The target is the 16S rRNA (guanine(966)-N(2))-methyltransferase RsmD from Spirochaetota.

Target sequence: MRITGGTLKNRQIICPKGIIRPAMDRMRESLFAILGDLHGLSFLDLFSGSGICGLEAYSRGAYPVVLVEKDTAKFPVLLKNASMAEKRINCKNLSVELYLKRTQEQFDIIYIDPPFPYRFHQDLLYSIGESSVLCDKGLVLMHRPKEKELPDRIGSLQRVDQRIYGRSIVDFYQKSV

Starting minibinder sequence: MYSKEMLEEFKKMDDEEQEKVLLKVADEAIEKMEKGEDTSAILRFLSYLADAHDENQYERRNR

Computed backbone of the complex, before any changes:
């Protein structure tokens, strides 16, 4: 996997277990092209894994950037990948749910890419929409398999866009102001 | 052997020093994984360091 644009373009990421997915590079490139220039925006990467999505956002101007990953076996790789950034990227080794409960930080963009076993997509989105962790005009991106359908409205969140990349769907939810 | 004294010394470090220690421990954990060595102790220690680092930032913001 590599960063596809911005100041860190073409930098290689250490992948947990050495998984390489070129189609995911193209999807991420397309997704961040839609998001555009991220200067002045804060970015939260939930279920961060290797940190590639948060690093892509950083490379395209986002700051601060926070990466959340609960798996202690993935966390050393996450820290090493994040260290390529000149400004500090904050890496959190705890569950997404606990991070969202504890944090007093607010974010303009929240990216969510749960692992296949995860089953609580709608509950998670509901929690984000009802909390201050998402800025009033903030955007939540939920990456899901096409089989895991989600409704247009989840509490205070309204789906405002959807992008399809084969079997992957990215839903864009916005907090109603 | 990862000790409580090392954790207490870590908690006294500033943010920059703590980040350097986290990265150093992360590098050691990766090296052990590549060698097929047992990583349970170093991963547990890294998790304690990460929790302490996060709590320091939380406490500073709430003072």

All structures and outcomes here are computed predictions, not laboratory measurements.

## Variant 1: positions 23 and 33

In the binder's second helix, Leu23 rests against target Ser83, and Met33 against target Ala73 and Pro76. Is predicted binding preserved, improved, or reduced following Leu23 to Gly and Met33 to Ser?

Result: Greatly reduced. No reliable complex is predicted. Both mutations remove nonpolar surface, and glycine may also loosen the helix, but their effects cannot be separated. The starting design remains the running best.

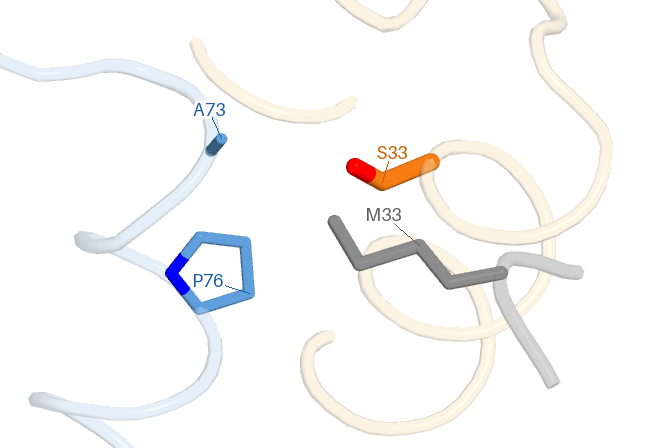
Met33 to Ser beside target Ala73 and Pro76, with the old side chain gray, the new one orange and target residues blue. Throughout, dashed lines are the polar contacts of just the one model drawn; only those that persist from model to model count as bonds in the text.

## Variant 2: position 43

Binder Leu43, in the third helix, touches target Thr72, Ala73 and Pro76. Would you estimate that Leu43 to Glu improves, impairs, or maintains binding?

Result: It improves predicted binding by a large margin. Glu43 leaves Pro76 but stays against the target loop, hydrogen bonding to Thr72 and the backbone of Ala73. These bonds may help anchor this particular design. The variant becomes the running best.

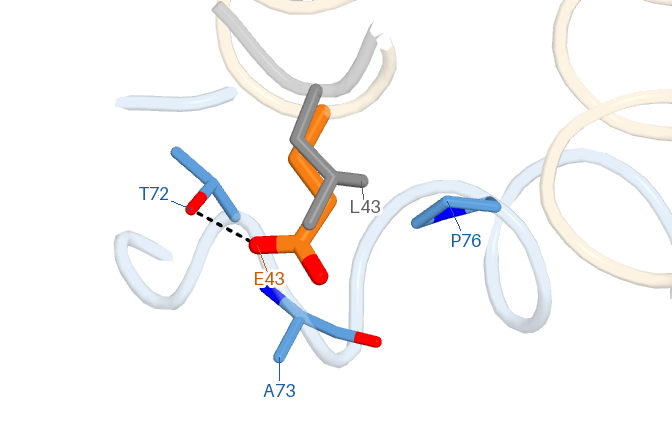
Leu43 to Glu beside target Thr72, Ala73 and Pro76.

## Variant 3: position 27

Binder Asp27, in the second helix, forms a salt bridge with target Lys80. Does Asp27 to Glu damage predicted binding?

Result: It doesn't; modelled binding is stable. Glu27 keeps the bridge, and both it and binder Leu23 now lie against Lys80. The flexible lysine probably accommodates either acid. The running best keeps Asp27.

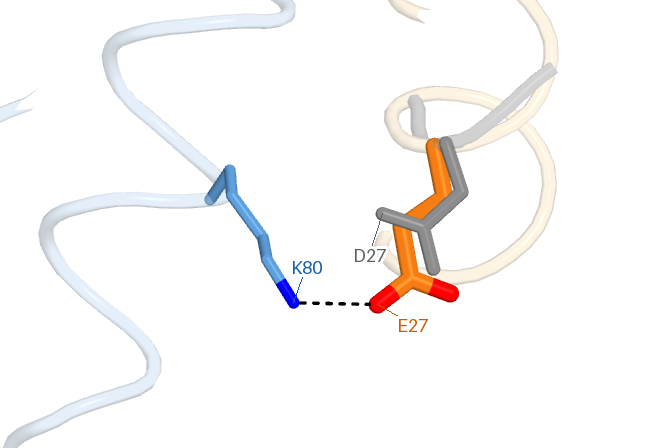
Asp27 to Glu beside target Lys80.

## Variant 4: positions 30 and 43

Binder Ile30, in the second helix, contacts target Pro76, Val77 and Lys80, while binder Glu43 hydrogen bonds to target Thr72 and Ala73. Is predicted binding preserved, improved, or reduced following Ile30 to Arg and Glu43 to Gln?

Result: Sharply reduced. The binder can no longer be placed with confidence. Arginine plausibly suits neither the nonpolar patch nor the positive Lys80, though losing the charge at position 43 may contribute. Neither mutation is kept.

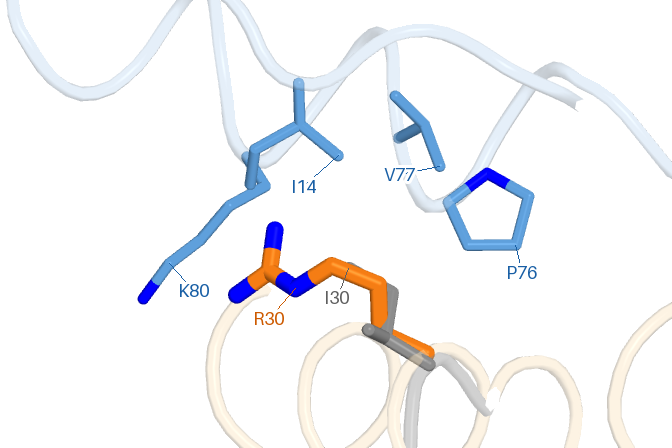
Ile30 to Arg, overlaid on the earlier design's pose, with target Ile14, Pro76, Val77 and Lys80.

## Variant 5: positions 41 and 43

Binder Ala41 has no lasting contact with the target, while nearby Glu43 bonds to target Thr72 and Ala73. Are Ala41 to Pro and Glu43 to Leu likely to improve, impair, or maintain binding?

Result: They impair predicted binding. Pro41 also makes no steady contact, and Leu43 trades the hydrogen bonds for contact with target Pro76. That trade reverses variant 2, and proline may distort the third helix, so either could be responsible. Both are dropped.

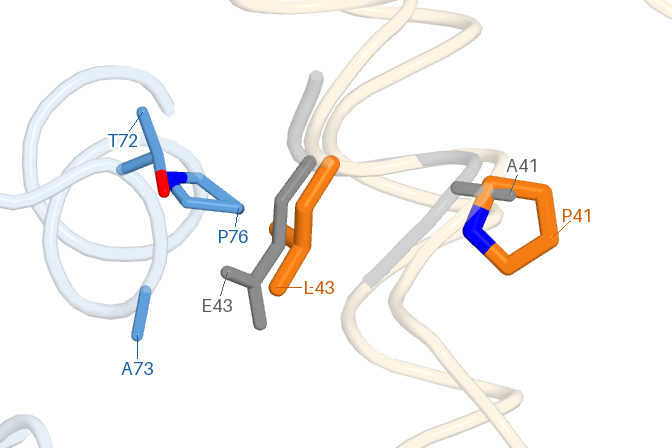
Glu43 to Leu and Ala41 to Pro, with target Thr72, Ala73 and Pro76.

## Variant 6: positions 19 and 22

In the binder's second helix, Glu19 lies against target Arg88 and forms a salt bridge with it, while Leu22 only grazes target Leu79. Do Glu19 to Ala and Leu22 to Met damage predicted binding?

Result: They don't; predicted binding improves. Ala19 touches Arg88 without the bridge, and Met22 settles against target Phe75 and Leu79. Binder Glu43 loses its hydrogen bonds to the target loop. Flexible methionine may cover the hydrophobic patch better, but this variant cannot divide the credit. Both mutations join Glu43 in the running best.

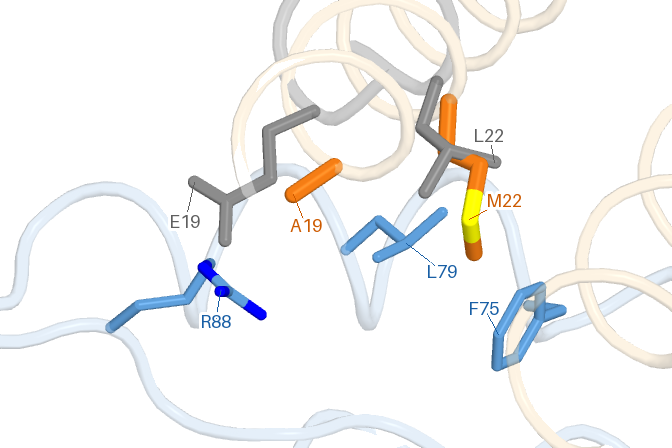
Glu19 to Ala and Leu22 to Met, with target Phe75, Leu79 and Arg88.

## Variant 7: positions 27 and 43

Binder Asp27 pairs with target Lys80, and binder Glu43 now simply rests on target Thr72 and Ala73. Is predicted binding preserved, improved, or reduced following Asp27 to Glu and Glu43 to Leu?

Result: Preserved. Glu27 holds the salt bridge, Leu43 adds target Pro76, and binder Met33 gains contact with Ala73. With its hydrogen bonds already gone, Glu43 may have little advantage over leucine. The running best is unchanged.

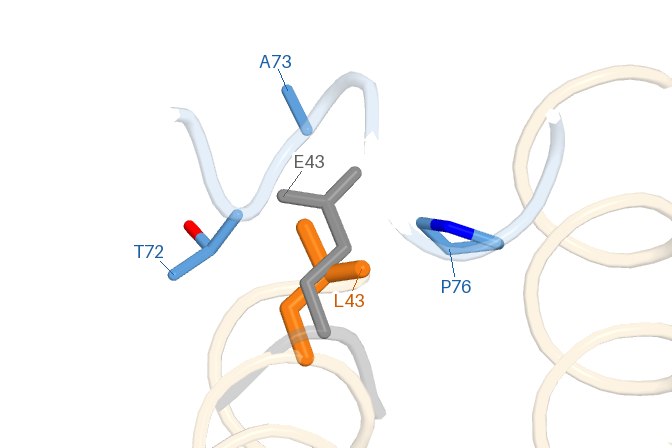
Glu43 to Leu beside target Thr72, Ala73 and Pro76.

## Variant 8: position 30

Binder Ile30 sits against target Pro76, Val77 and Lys80. Would you expect Ile30 to Val to improve, impair, or maintain binding?

Result: It is expected to maintain binding. Val30 reaches the same residues, and binder Met33 now touches Val77 too. A slightly smaller branched, nonpolar side chain seems sufficient. Ile30 stays.

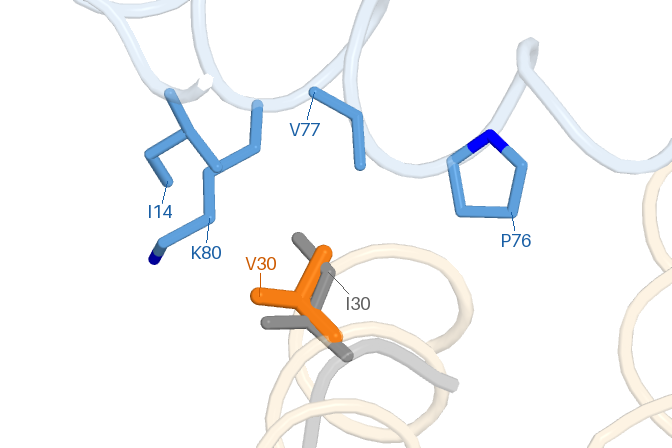
Ile30 to Val with target Ile14, Pro76, Val77 and Lys80.

## Variant 9: position 27

Binder Asp27 lies against target Lys80 and pairs with its charge. Does Asp27 to Glu alone damage predicted binding in the current running best?

Result: It doesn't; computed binding holds steady. Glu27 retains both interactions, suggesting again that side-chain length matters little while the charge is kept. The mutation is not carried forward.

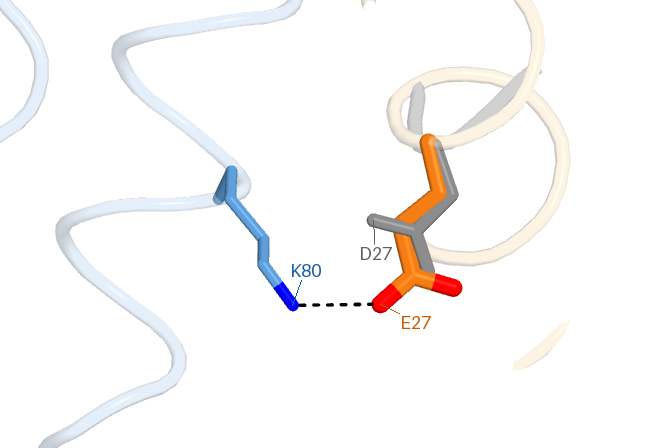
Asp27 to Glu next to target Lys80.

## Variant 10: position 61

Binder Arg61, late in the third helix, only brushes target Gln104 and Glu105. Is predicted binding preserved, improved, or reduced following Arg61 to Gln?

Result: Preserved. Gln61 is just as loosely engaged with that loop, so the positive charge probably contributes little here. The running best keeps Arg61.

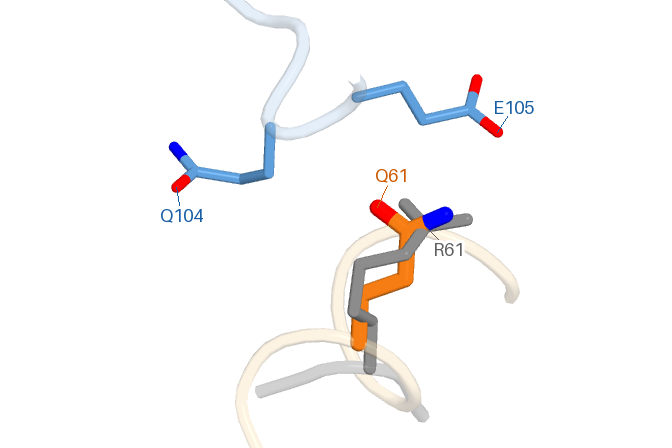
Arg61 to Gln near target Gln104 and Glu105.

## Variant 11: positions 19 and 43

Binder Ala19 touches target Arg88, and binder Glu43 touches target Thr72 and Ala73. Would you estimate that Ala19 to Glu and Glu43 to Leu improve, impair, or maintain binding?

Result: They are predicted to impair it. Glu19 regains its salt bridge with Arg88, but binder Asp15 loses its own. Leu43 adds target Pro76, and binder Met33 reaches Ala73. The acids at 15 and 19 may compete for one arginine, although this pair of mutations cannot establish the cause. Neither is kept.

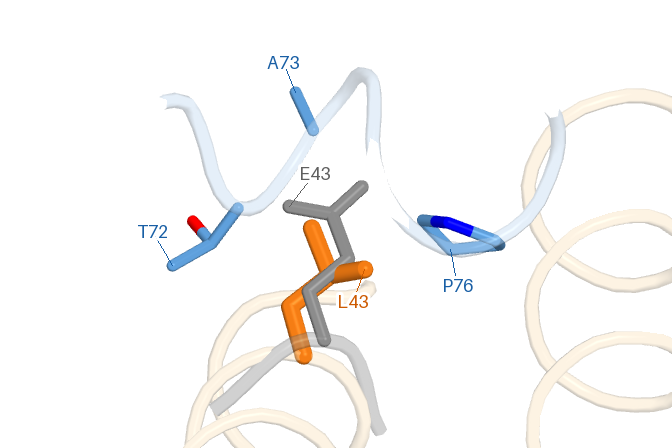
Glu43 to Leu with target Thr72, Ala73 and Pro76.

## Variant 12: positions 46 and 47

In the binder's third helix, Leu46 nestles against target Phe75, Pro76 and Leu79, and Ser47 hydrogen bonds to target Asn93. Do Leu46 to Ile and Ser47 to Asp damage predicted binding?

Result: They do; predicted binding suffers badly. Ile46 keeps Phe75 and Pro76 but misses Leu79, while Asp47 gives up the hydrogen bond and touches target Thr72. Isoleucine's earlier branching, the lost bond, or both could explain the fall. Both mutations are discarded.

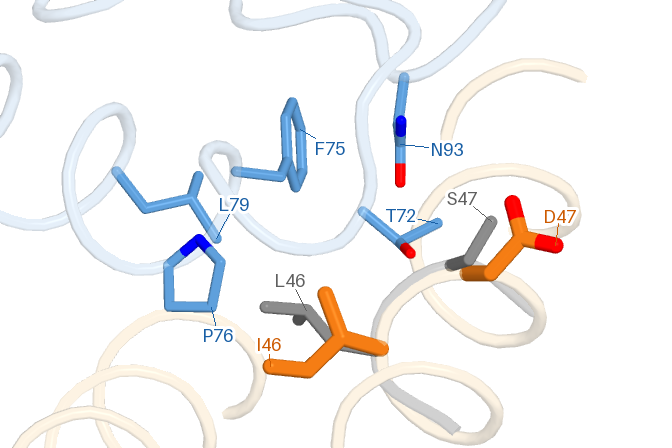
Leu46 to Ile and Ser47 to Asp, with target Thr72, Phe75, Pro76, Leu79 and Asn93.

## Variant 13: position 43

Binder Glu43 rests on target Thr72 and Ala73. Is predicted binding preserved, improved, or reduced following Glu43 to Leu alone?

Result: Preserved. Leu43 also reaches target Pro76, and binder Gln57 gains a hydrogen bond to target Asn90. Glutamate's large advantage in variant 2 therefore appears to depend on the surrounding design. Variant 11 differs from this one only by Glu19, which points to that residue as the source of its loss. Glu43 stays.

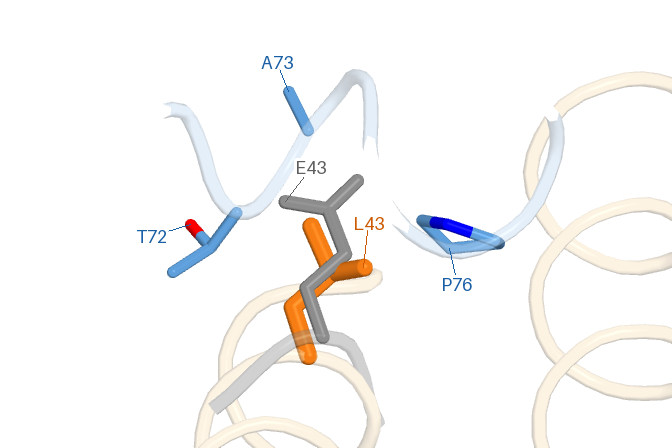
Glu43 to Leu next to target Thr72, Ala73 and Pro76.

## Variant 14: position 50

Binder Ala50, in the third helix, sits against target Phe75. Is Ala50 to Val likely to improve, impair, or maintain binding?

Result: It severely impairs modelled binding. Val50 keeps Phe75 and adds target Asn93, and binder Glu43 recovers its hydrogen bond to target Thr72. However, binder Met22 loses target Phe75 and Leu79, and binder Asp54 loses its salt bridge with target Arg102. The added bulk probably wedges the surfaces apart. Ala50 is retained.

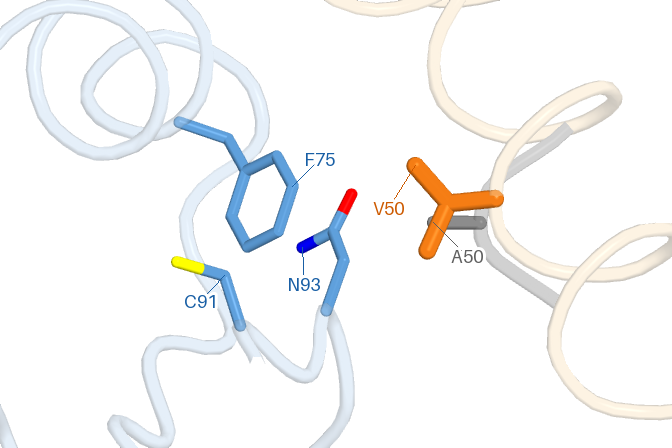
Ala50 to Val with target Phe75, Cys91 and Asn93.

## Variant 15: position 26

Binder Ala26, in the second helix, contacts target Pro76 and Leu79. Does Ala26 to Ile damage predicted binding?

Result: It does; predicted binding drops steeply. No dependable binding arrangement emerges, so there are no new contacts to interpret. The binder and target helices likely sit too close here to admit isoleucine. Ala26 stays.

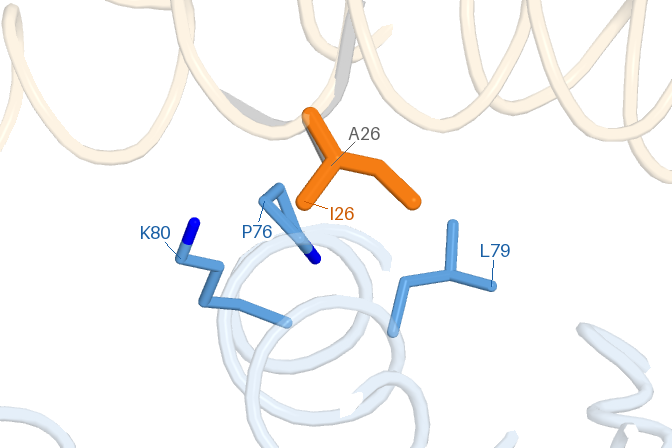
Ala26 to Ile, overlaid on the earlier design's pose, with target Pro76, Leu79 and Lys80.

## Variant 16: position 61

Binder Arg61 makes only glancing contact with target Gln104 and Glu105. Is predicted binding preserved, improved, or reduced following Arg61 to Lys?

Result: Preserved. Lys61 forms a salt bridge with Glu105, but a charge pair at the rim probably adds little because water competes for both partners. The mutation is not adopted.

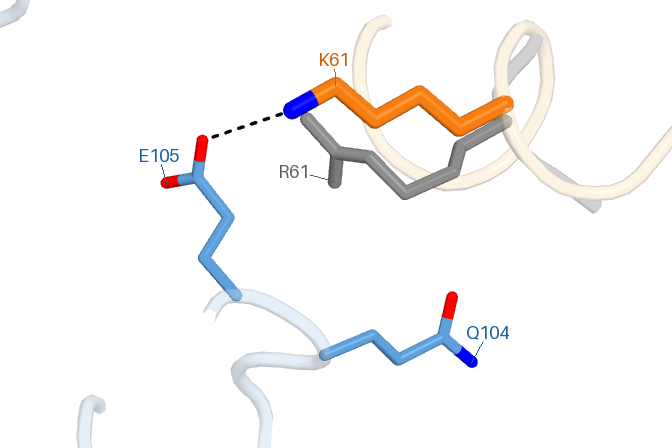
Arg61 to Lys near target Gln104 and Glu105.

## What this target wants

The overall best is variant 6, which carries Glu19 to Ala, Leu22 to Met and Leu43 to Glu. Its interface is confidently modelled, and it is predicted to bind far better than the starting design.

Final sequence: MYSKEMLEEFKKMDDEEQAKVMLKVADEAIEKMEKGEDTSAIERFLSYLADAHDENQYERRNR

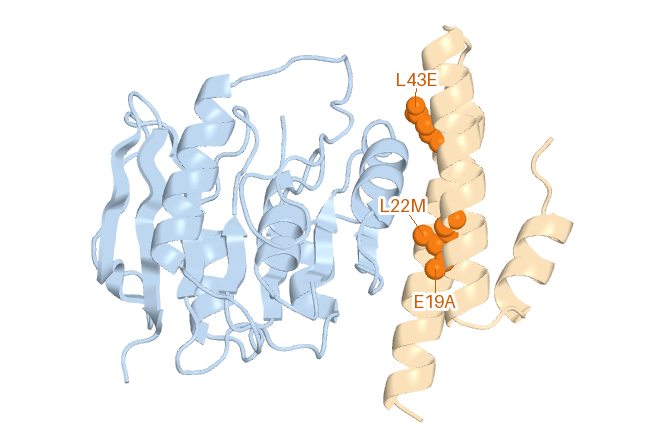
The whole final complex, with the target pale blue, the binder pale orange and side chains that differ from the start as orange spheres.

The predictions favor a closely fitted nonpolar surface over target Phe75, Pro76, Val77 and Leu79. On the binder, that means small alanines at 26 and 50, and isoleucine or valine at 30. Binder Met22, Leu23, Met33 and Leu46 extend this surface, although each is mutated only alongside another residue.

Around that core, the favored design matches the target's polar groups. Either acid at binder position 27 pairs with target Lys80, and binder Ser47 hydrogen bonds to target Asn93. Binder Asp51 and Asp54, neither of them tested, pair with target Arg102, and Asp54 also pairs with target Lys92. Alanine is favored over glutamate at binder position 19, perhaps because it leaves target Arg88 to binder Asp15. Glutamate at binder position 43 helps greatly in the starting design, but leucine does about as well once Ala19 and Met22 are present. Binder position 61 accepts arginine, glutamine or lysine.

The predictions argue against bulkier branched residues at binder positions 26 and 50. With less certainty, since these mutations come in pairs, they also discourage stripping nonpolar side chains from 23 and 33, placing arginine at 30 or proline at 41, and combining Ile46 with Asp47. Overall, they favor protecting the close fit of the core over adding salt bridges at its edge.